# A minibinder against a Strongyloidea protein-disulfide reductase

The binder covers a mostly helical surface near the C-terminal end of the target sequence, where acidic side chains lie beside a small nonpolar patch. The target is a protein-disulfide reductase from Strongyloidea, and the binder is a helical minibinder of 91 residues. All structures here are computed, and every effect comes from a model's assessment of the predicted interface, with nothing measured.

Target sequence: MAELLSGITIQLKDGTQVDAGKHLTGKMVGLYFSASWCKPCCIFTPKLKKFYEKIKQGHPEFEIVLVSRDRDEAALFEYYDKHMGSWTFIPFGHHKIQELLTLYKVVTIPSMRVIKPDGTVVVQDARSEIQDKGIENPEDLFEEWEAFYM

Starting binder sequence: MSVKEEVQAILKDLIEKLQAEAPEEDVKSLLDQLSKAVSKKKKVAKEMQEVVEDIRETASDFYAEENPKERKDLLRAVARNVAKILKEVAQ

In silico complex, binder last:
């Protein structure tokens, strides 16, 4: 993870900016590709928030990084601030946003990948898994992810 | 190597073998190694042995199952039981 997001700063919910490599060391990371103009994203984000809040209570090693396709900084920040959980985001305009979209071959949003520290994908379609199983059985779903994350 | 480290290594190899659909005898051998390793942590050995046997049954079903969706569900059931053993051995 440090290598994949090396050299960038990510922002926390409280406005604090931190080094991505340092913050994400030792964590299971969900890359969440989303945007405020995307209606399916707006429907999915509350579900992701519920899942994250449940899992984070017992699993501080789980972290989400929003990779926003919003068209301006104000739209990104309003969407994140008002509708997302207490996870992180890549600042608007950073070149890594497009690099990650390309690297993980993200064609549609919302999309979410769960990755290892080296960027290897553990869960390809985390969006569907959370939508299908993550609200009723969040701990069971996370346990499946943990076994593959090893 | 501690019991925890030994069990973790076996479990990682087990998941990798199942994902790769390695020969069933490789998985059976790993399960035998797992059963032996968990017995070394006597306080929880009985509970972990029961989970190991659940994994053995589920893995047998996995190799017998031809439906891709059912095979995926069986692999996920193995993964849930693997997580249980990881939690127990970490204590």
């Amino acid at each position: 993870m440090a290598e994949l997001l090396s050299g960038i700063t990510i922002q926390l919910k409280d406005g604090t900016q931190v080094d991505a490599g340092k913050h994400l060391t030792g964590k299971m990371v969900g890359l969440y590709f989303s945007a405020s103009w995307c209606k399916p994203c707006c429907i999915f984000t509350p579900k992701l928030k519920k899942f994250y809040e449940k899992i984070k209570q017992g699993h501080p090693e789980f972290e989400i990084v929003l990779v926003s396709r919003d068209r301006d900084e104000a739209a990104l920040f309003e969407y994140y601030d008002k509708h997302m959980g207490s996870w992180t985001f890549i600042p608007f305009g950073h070149h890594k946003i497009q690099e990650l979209l390309t690297l993980y071959k993200v064609v549609t949003i919302p999309s979410m990948r769960v990755i290892k520290p080296d960027g290897t994908v553990v869960v390809q379609d985390a969006r569907s898994e959370i939508q299908d199983k993550g609200i009723e059985n969040p701990e069971d779903l996370f346990e499946e992810w943990e076994a593959f994350y090893m | 190597m501690s019991v925890k480290e030994e069990v973790q290594a076996i479990l990682k190899d087990l998941i990798e073998k199942l994902q790769a659909e390695a020969p069933e005898e490789d998985v059976k051998s790993l399960l035998d190694q797992l059963s032996k390793a968990v017995s070394k942590k006597k306080k929880v050995a009985k509970e972990m042995q029961e989970v190991v046997e659940d994994i053995r049954e589920t893995a047998s079903d996995f190799y017998a199952e031809e439906n891709p969706k059912e095979r995926k569900d069986l692999l996920r059931a193995v993964a849930r039981n693997v997580a249980k053993i990881l939690k127990e051995v970490a204590q």

At the start, the binder's first helix rests against the target's Phe148 and Met150. Its fourth helix shares that patch, touches the target's Ala147, and forms salt bridges with the target's Glu129, Glu143 and Glu144. Each variant is made from the working design, meaning the best design so far, and is compared with it.

## The first helix and the nonpolar patch

Is Q19F expected to be affinity-enhancing or affinity-reducing?

It is expected to be reducing. In the working design, the binder's Gln19 lies against the target's Phe148. Another aromatic ring might seem a natural partner there, but with Phe19 the binder cannot be placed on the target with confidence. The rigid ring may fit poorly where a flexible glutamine is accommodated. Gln19 stays.

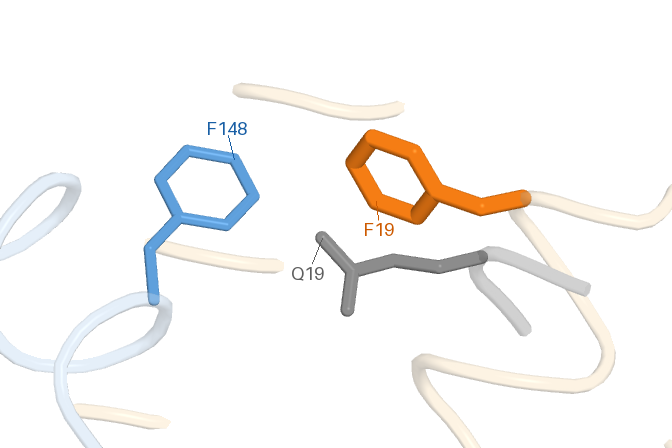
Q19F is shown beside the target's Phe148, with the old side chain in gray, the new one in orange and the target in blue. Throughout, dashed lines are the polar contacts of just the one model drawn; the description keeps to bonds found in a majority of the models.

Does L11F hurt or help binding to the target?

It hurts, according to the prediction. The binder's Leu11, in the first helix, only grazes the target's Met150, and the phenylalanine variant has no reliable bound arrangement. The larger side chain may crowd the interface or the binder's own helices. The mutation is dropped.

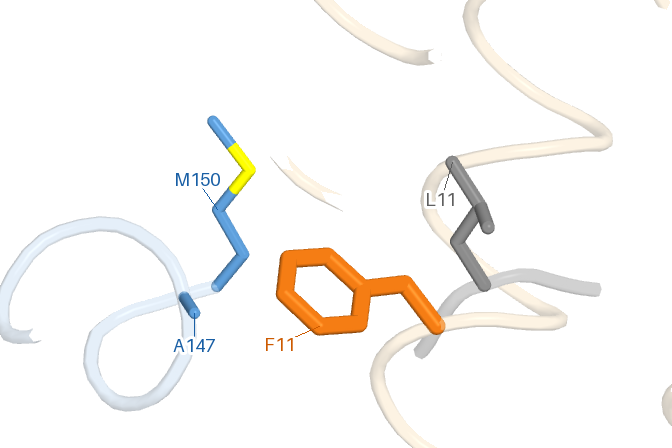
L11F is shown with the target's Ala147 and Met150.

Does L11K affect how the binder binds the target?

It seems to: predicted binding weakens. Lysine puts a charge where the binder's Leu11 brushes the target's Met150, and the modelled complex becomes uncertain. Since both an aromatic and a charged replacement fare worse, this position probably suits a nonpolar side chain of leucine's size and shape. Leu11 is kept.

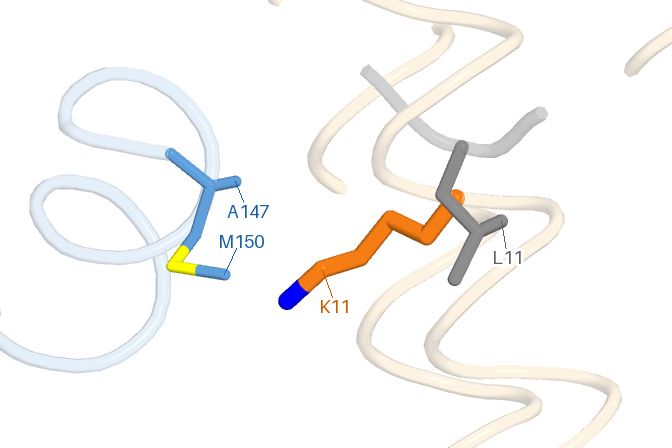
L11K appears alongside the target's Ala147 and Met150.

## The fourth helix and the target's glutamates

Does K87Q reduce how well the binder holds onto the target?

No, the predicted hold is about the same. The binder's Lys87 forms a salt bridge with the target's Glu143, and Gln87 makes a hydrogen bond to the same residue. A neutral hydrogen-bond donor can apparently stand in for lysine here. With no gain, the working design is unchanged.

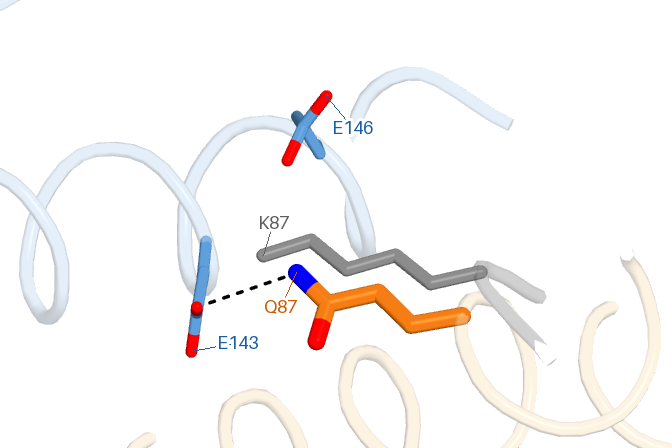
K87Q is shown with the target's Glu143 and Glu146.

Is K87R likely to be harmful to binding?

No, it is predicted to be beneficial. The binder's Arg87 keeps the salt bridge that lysine makes with the target's Glu143, so a change of partner does not explain the gain. Arginine's longer reach and flat guanidinium group may meet the carboxylate with better geometry. K87R enters the working design.

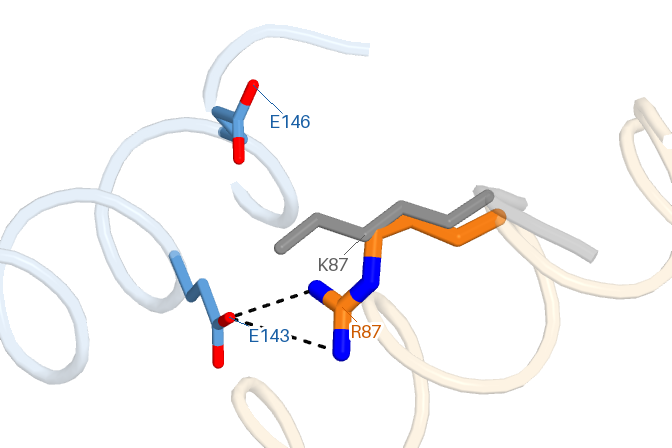
K87R appears beside the target's Glu143 and Glu146.

How would you characterise the effect of R87Y on binding?

It is unfavourable: predicted binding suffers. Tyrosine cannot form the salt bridge that joins the binder's Arg87 to the target's Glu143, and the variant finds no dependable position on the target. Lost charge may not be the whole reason, since glutamine roughly matches lysine here. The stiff ring may also be poor at bringing a donor to the carboxylate. Arg87 stays.

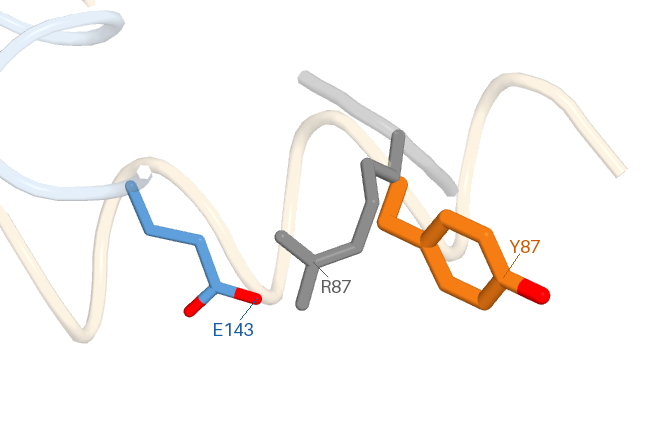
R87Y is shown with the target's Glu143.

Is R76M expected to enhance affinity or reduce it?

It is expected to reduce it greatly. The binder's Arg76 forms salt bridges with the target's Glu129 and Glu144, and also lies against Glu144 and Phe148. Methionine offers a long, flexible chain without the charge, and no convincing complex emerges. This suggests that nonpolar contact alone cannot replace the ion pairing. Arg76 is retained.

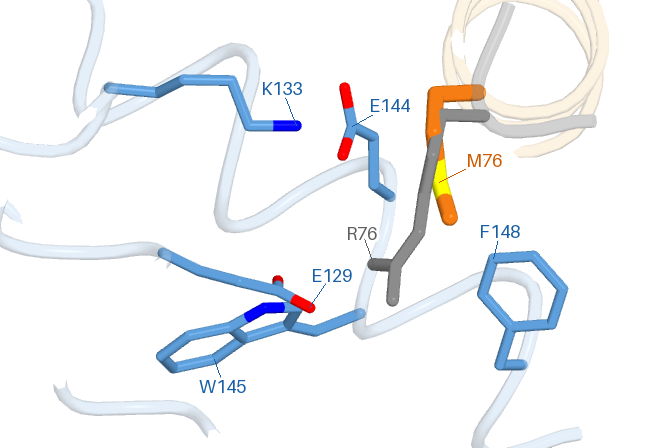
R76M is shown among the target's Glu129, Lys133, Glu144, Trp145 and Phe148.

## Across the face of the first and fourth helices

Does L86M + E88L hurt or help binding?

It does neither in the prediction. In the binder's fourth helix, Leu86 rests on the target's Met150, whereas Met86 has no consistent partner. Position 88 makes no lasting target contact as either glutamate or leucine. The binder's Arg80 also loses its packing against the target's Asp140. These losses may be minor or offset by something else, and neither mutation is carried forward from this variant.

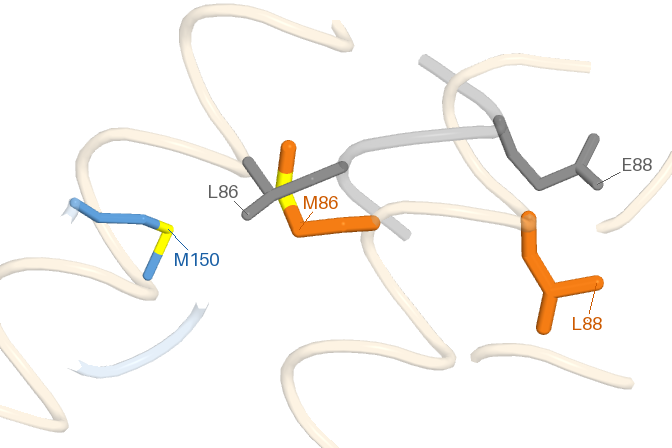
L86M + E88L is shown with the target's Met150.

Does L11W + A83T affect how the binder binds?

It seems to: predicted binding weakens sharply. Beforehand, the binder's Leu11 lightly touches the target's Met150, and its Ala83 sits against the target's Glu143. With both side chains enlarged, the binder's placement is uncertain. Crowding by tryptophan would be consistent with the L11F result, but this variant cannot separate the two mutations. The pair is set aside.

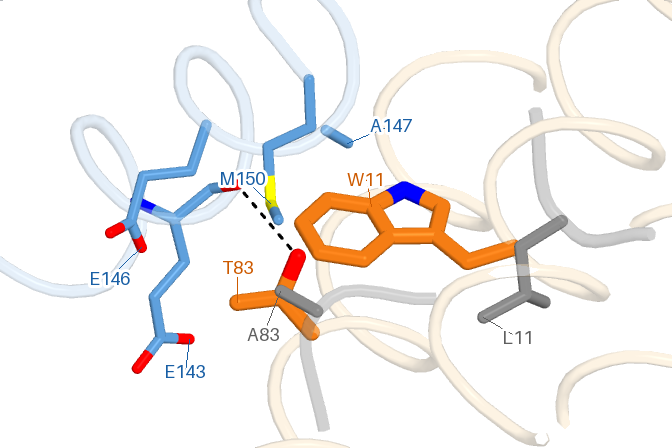
L11W + A83T is shown with the target's Glu143, Glu146, Ala147 and Met150.

Does R80E + L86A loosen the binder's hold on the target?

Yes, the predicted hold is much reduced. The binder's Arg80 lies against the target's Asp140 and Glu144 and forms a salt bridge with Glu144, although the target's positive Lys133 is close by. Glutamate would put a negative charge among those acids, while alanine shortens the binder side chain that reaches the target's Met150. Either could contribute, and there is no trustworthy complex to distinguish them. Both are discarded.

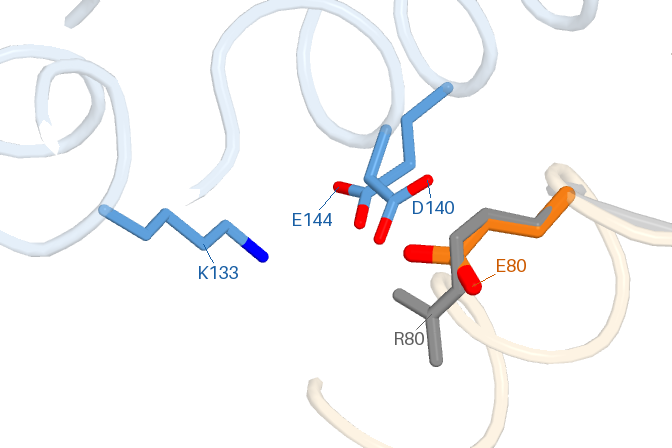
R80E is shown near the target's Lys133, Asp140 and Glu144, with the variant laid onto the earlier design's pose.

Is K12M + L75S likely to harm binding?

Yes, it is predicted to be very harmful. The binder's Lys12, in the first helix, leans on the target's Met150, and its Leu75, in the fourth, meets the target's Phe148. The variant has no well-defined binding mode. A small polar serine would cover an aromatic ring poorly, but the change at position 12 may matter too. The working design keeps both original residues.

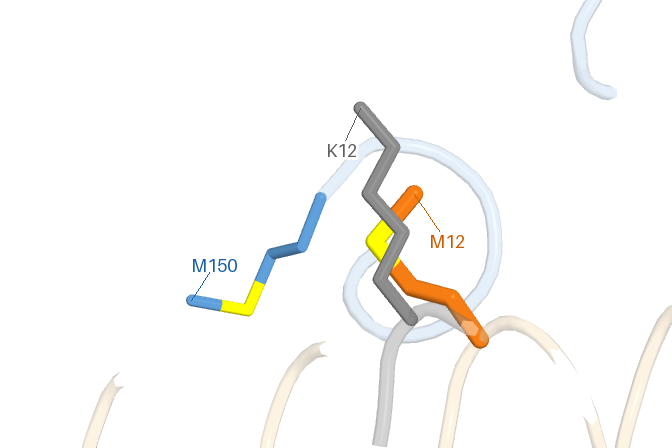
K12M is shown beside the target's Met150.

What is the effect of R80L on binding to the target?

It is strongly unfavourable: computed binding falls a long way. Leucine cannot reproduce the salt bridge from the binder's Arg80 to the target's Glu144, and the model no longer settles on a complex. Because the binder's Leu86 is untouched this time, replacing Arg80 is enough for a large loss. Both substitutions tried here suggest that pairing with the acidic surface outweighs any repulsion from the target's Lys133. Arg80 stays.

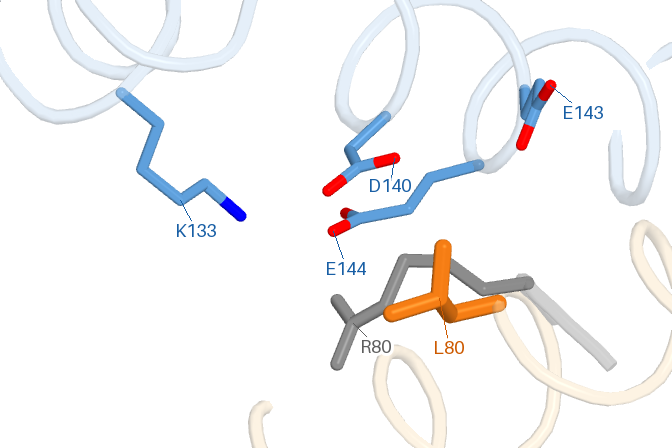
R80L is shown among the target's Lys133, Asp140, Glu143 and Glu144.

Is L75G expected to be affinity-enhancing or affinity-reducing?

It is expected to be strongly reducing. Glycine removes the binder side chain that meets the target's Phe148, and the bound position becomes unreliable. Glycine also favours a helix much less than leucine does, as does serine to a lesser degree. Lost nonpolar packing, a less stable fourth helix, or both would fit the two variants at this position. Leu75 is kept.

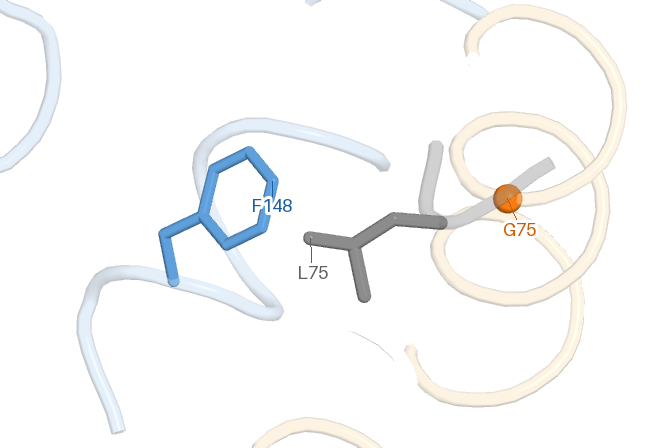
L75G is shown with the target's Phe148.

## Behind the contact surface

Does I85L hurt or help binding to the target?

It is predicted to do neither. The binder's position 85 lies in the fourth helix, but neither isoleucine nor leucine keeps up a contact with the target. Exchanging these similar nonpolar side chains probably leaves the binding face much as it is. Ile85 remains.

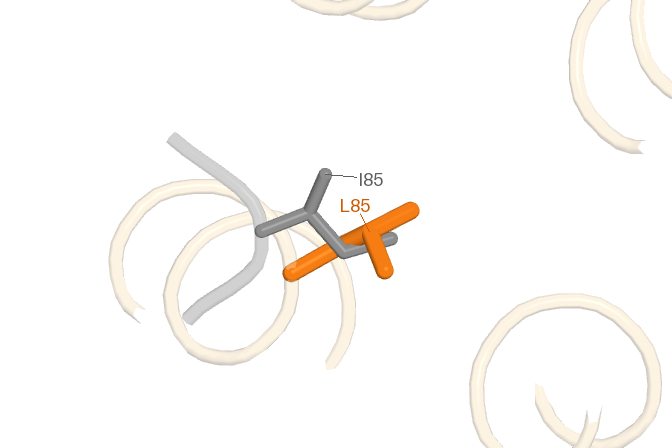
I85L is shown with no target residue close enough to be drawn.

Does V51L + E88L affect how the binder binds the target?

It seems to: predicted binding improves greatly. Neither the binder's position 51, in the third helix, nor its position 88, in the fourth, engages the target consistently before or after. Elsewhere, the binder's Arg87 gains a salt bridge with the target's Glu146.

The leucines may alter the binder's own packing so that the fourth helix is better presented, though the contacts do not establish this. E88L brings no gain when paired with L86M, but neither V51L nor E88L is tested alone, so the credit belongs to the pair. Both join the working design.

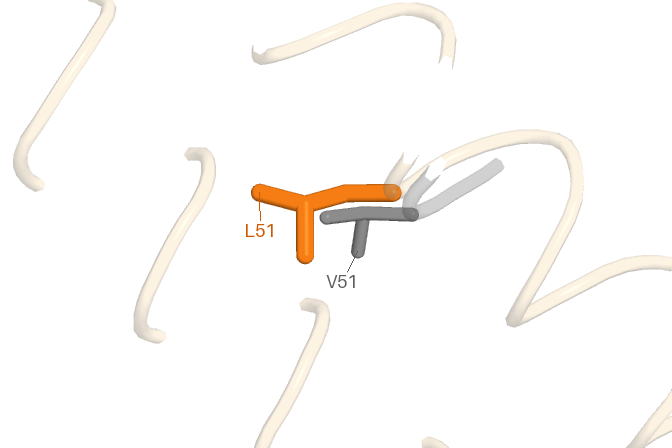
V51L is shown with no target residue near enough to appear.

## Around the target's Glu143

Does K84R reduce how well the binder holds onto the target?

No, the predicted hold becomes firmer. The binder's Lys84, in the fourth helix, only just reaches the target's Glu143. Arg84 lies against that glutamate and forms salt bridges with it and with the target's Asp140. The longer side chain and broader charged group plausibly span these acids, which sit about a helical turn apart. K84R is carried forward.

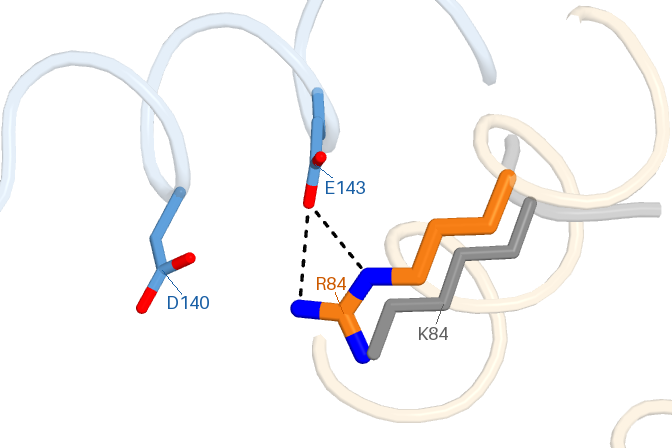
K84R is shown with the target's Asp140 and Glu143.

Is A83T likely to be harmful to binding?

No, it is predicted to be beneficial. The binder's Ala83 simply rests against the target's Glu143. Thr83 keeps that contact, extends it to the target's Glu146, and hydrogen-bonds to the target's backbone at Glu143 and Ala147. Its hydroxyl and extra bulk seem to outweigh a lost contact between the binder's Val82 and the target's Met150. A83T joins the working design.

This result casts suspicion on tryptophan in the earlier L11W + A83T variant. The working design has changed in between, however, so threonine may also depend on its new surroundings.

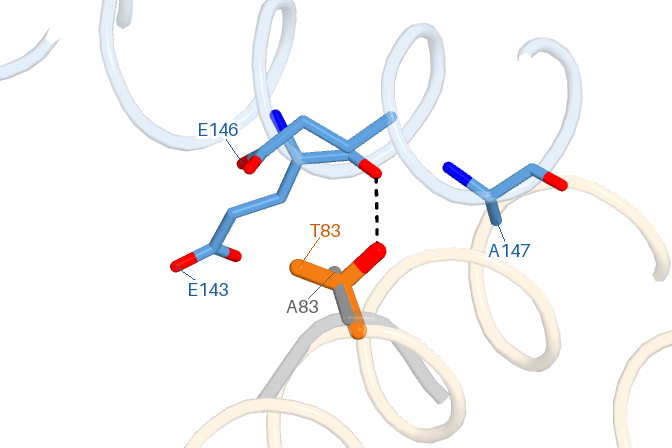
A83T is shown with the target's Glu143, Glu146 and Ala147.

## The whole interface

The best design overall carries V51L + A83T + K84R + K87R + E88L. It is predicted to bind far better than the starting design, and its interface is modelled with confidence.

Final binder sequence: MSVKEEVQAILKDLIEKLQAEAPEEDVKSLLDQLSKAVSKKKKVAKEMQELVEDIRETASDFYAEENPKERKDLLRAVARNVTRILRLVAQ

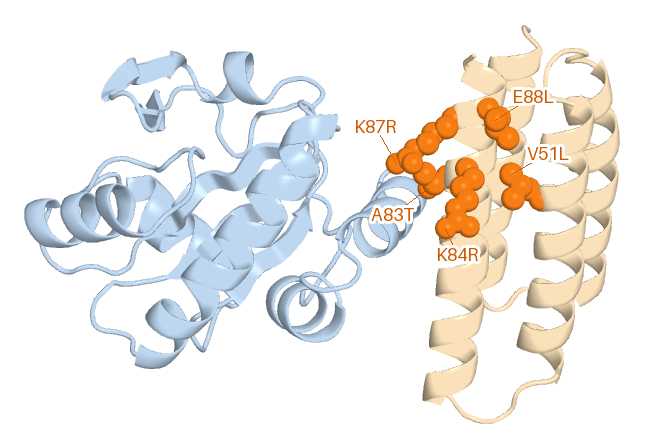
The whole final complex is shown with the target in pale blue, the binder in pale orange and the side chains that differ from the start as orange spheres.

The predictions favour a row of arginines along the binder's fourth helix, facing the target's acids. Arg76 pairs with the target's Glu129 and Glu144, Arg80 with its Glu144, Arg84 with its Asp140 and Glu143, and Arg87 with its Glu143 and Glu146. Arginine does better than lysine at both 84 and 87. In that setting, a threonine at binder position 83 is favoured, its hydroxyl reaching the target's backbone.

Beside the acids, the predictions favour close packing over the nonpolar patch. The binder's Ile15 and Ala79 meet the target's Phe148, Val82 meets its Ala147, and Leu11, Lys12 and Leu86 meet its Met150. The binder's Gln19 and Leu75 are worth keeping, although neither is among the final contacts. Leucines at binder positions 51 and 88 are favoured together, despite lying off the contact surface.

The predictions argue most strongly against removing the positive charge at binder position 76 or 80 and against stripping away the side chain of Leu75. They also disfavour the aromatic residues tried at 11, 19 and 87, and a lysine at 11.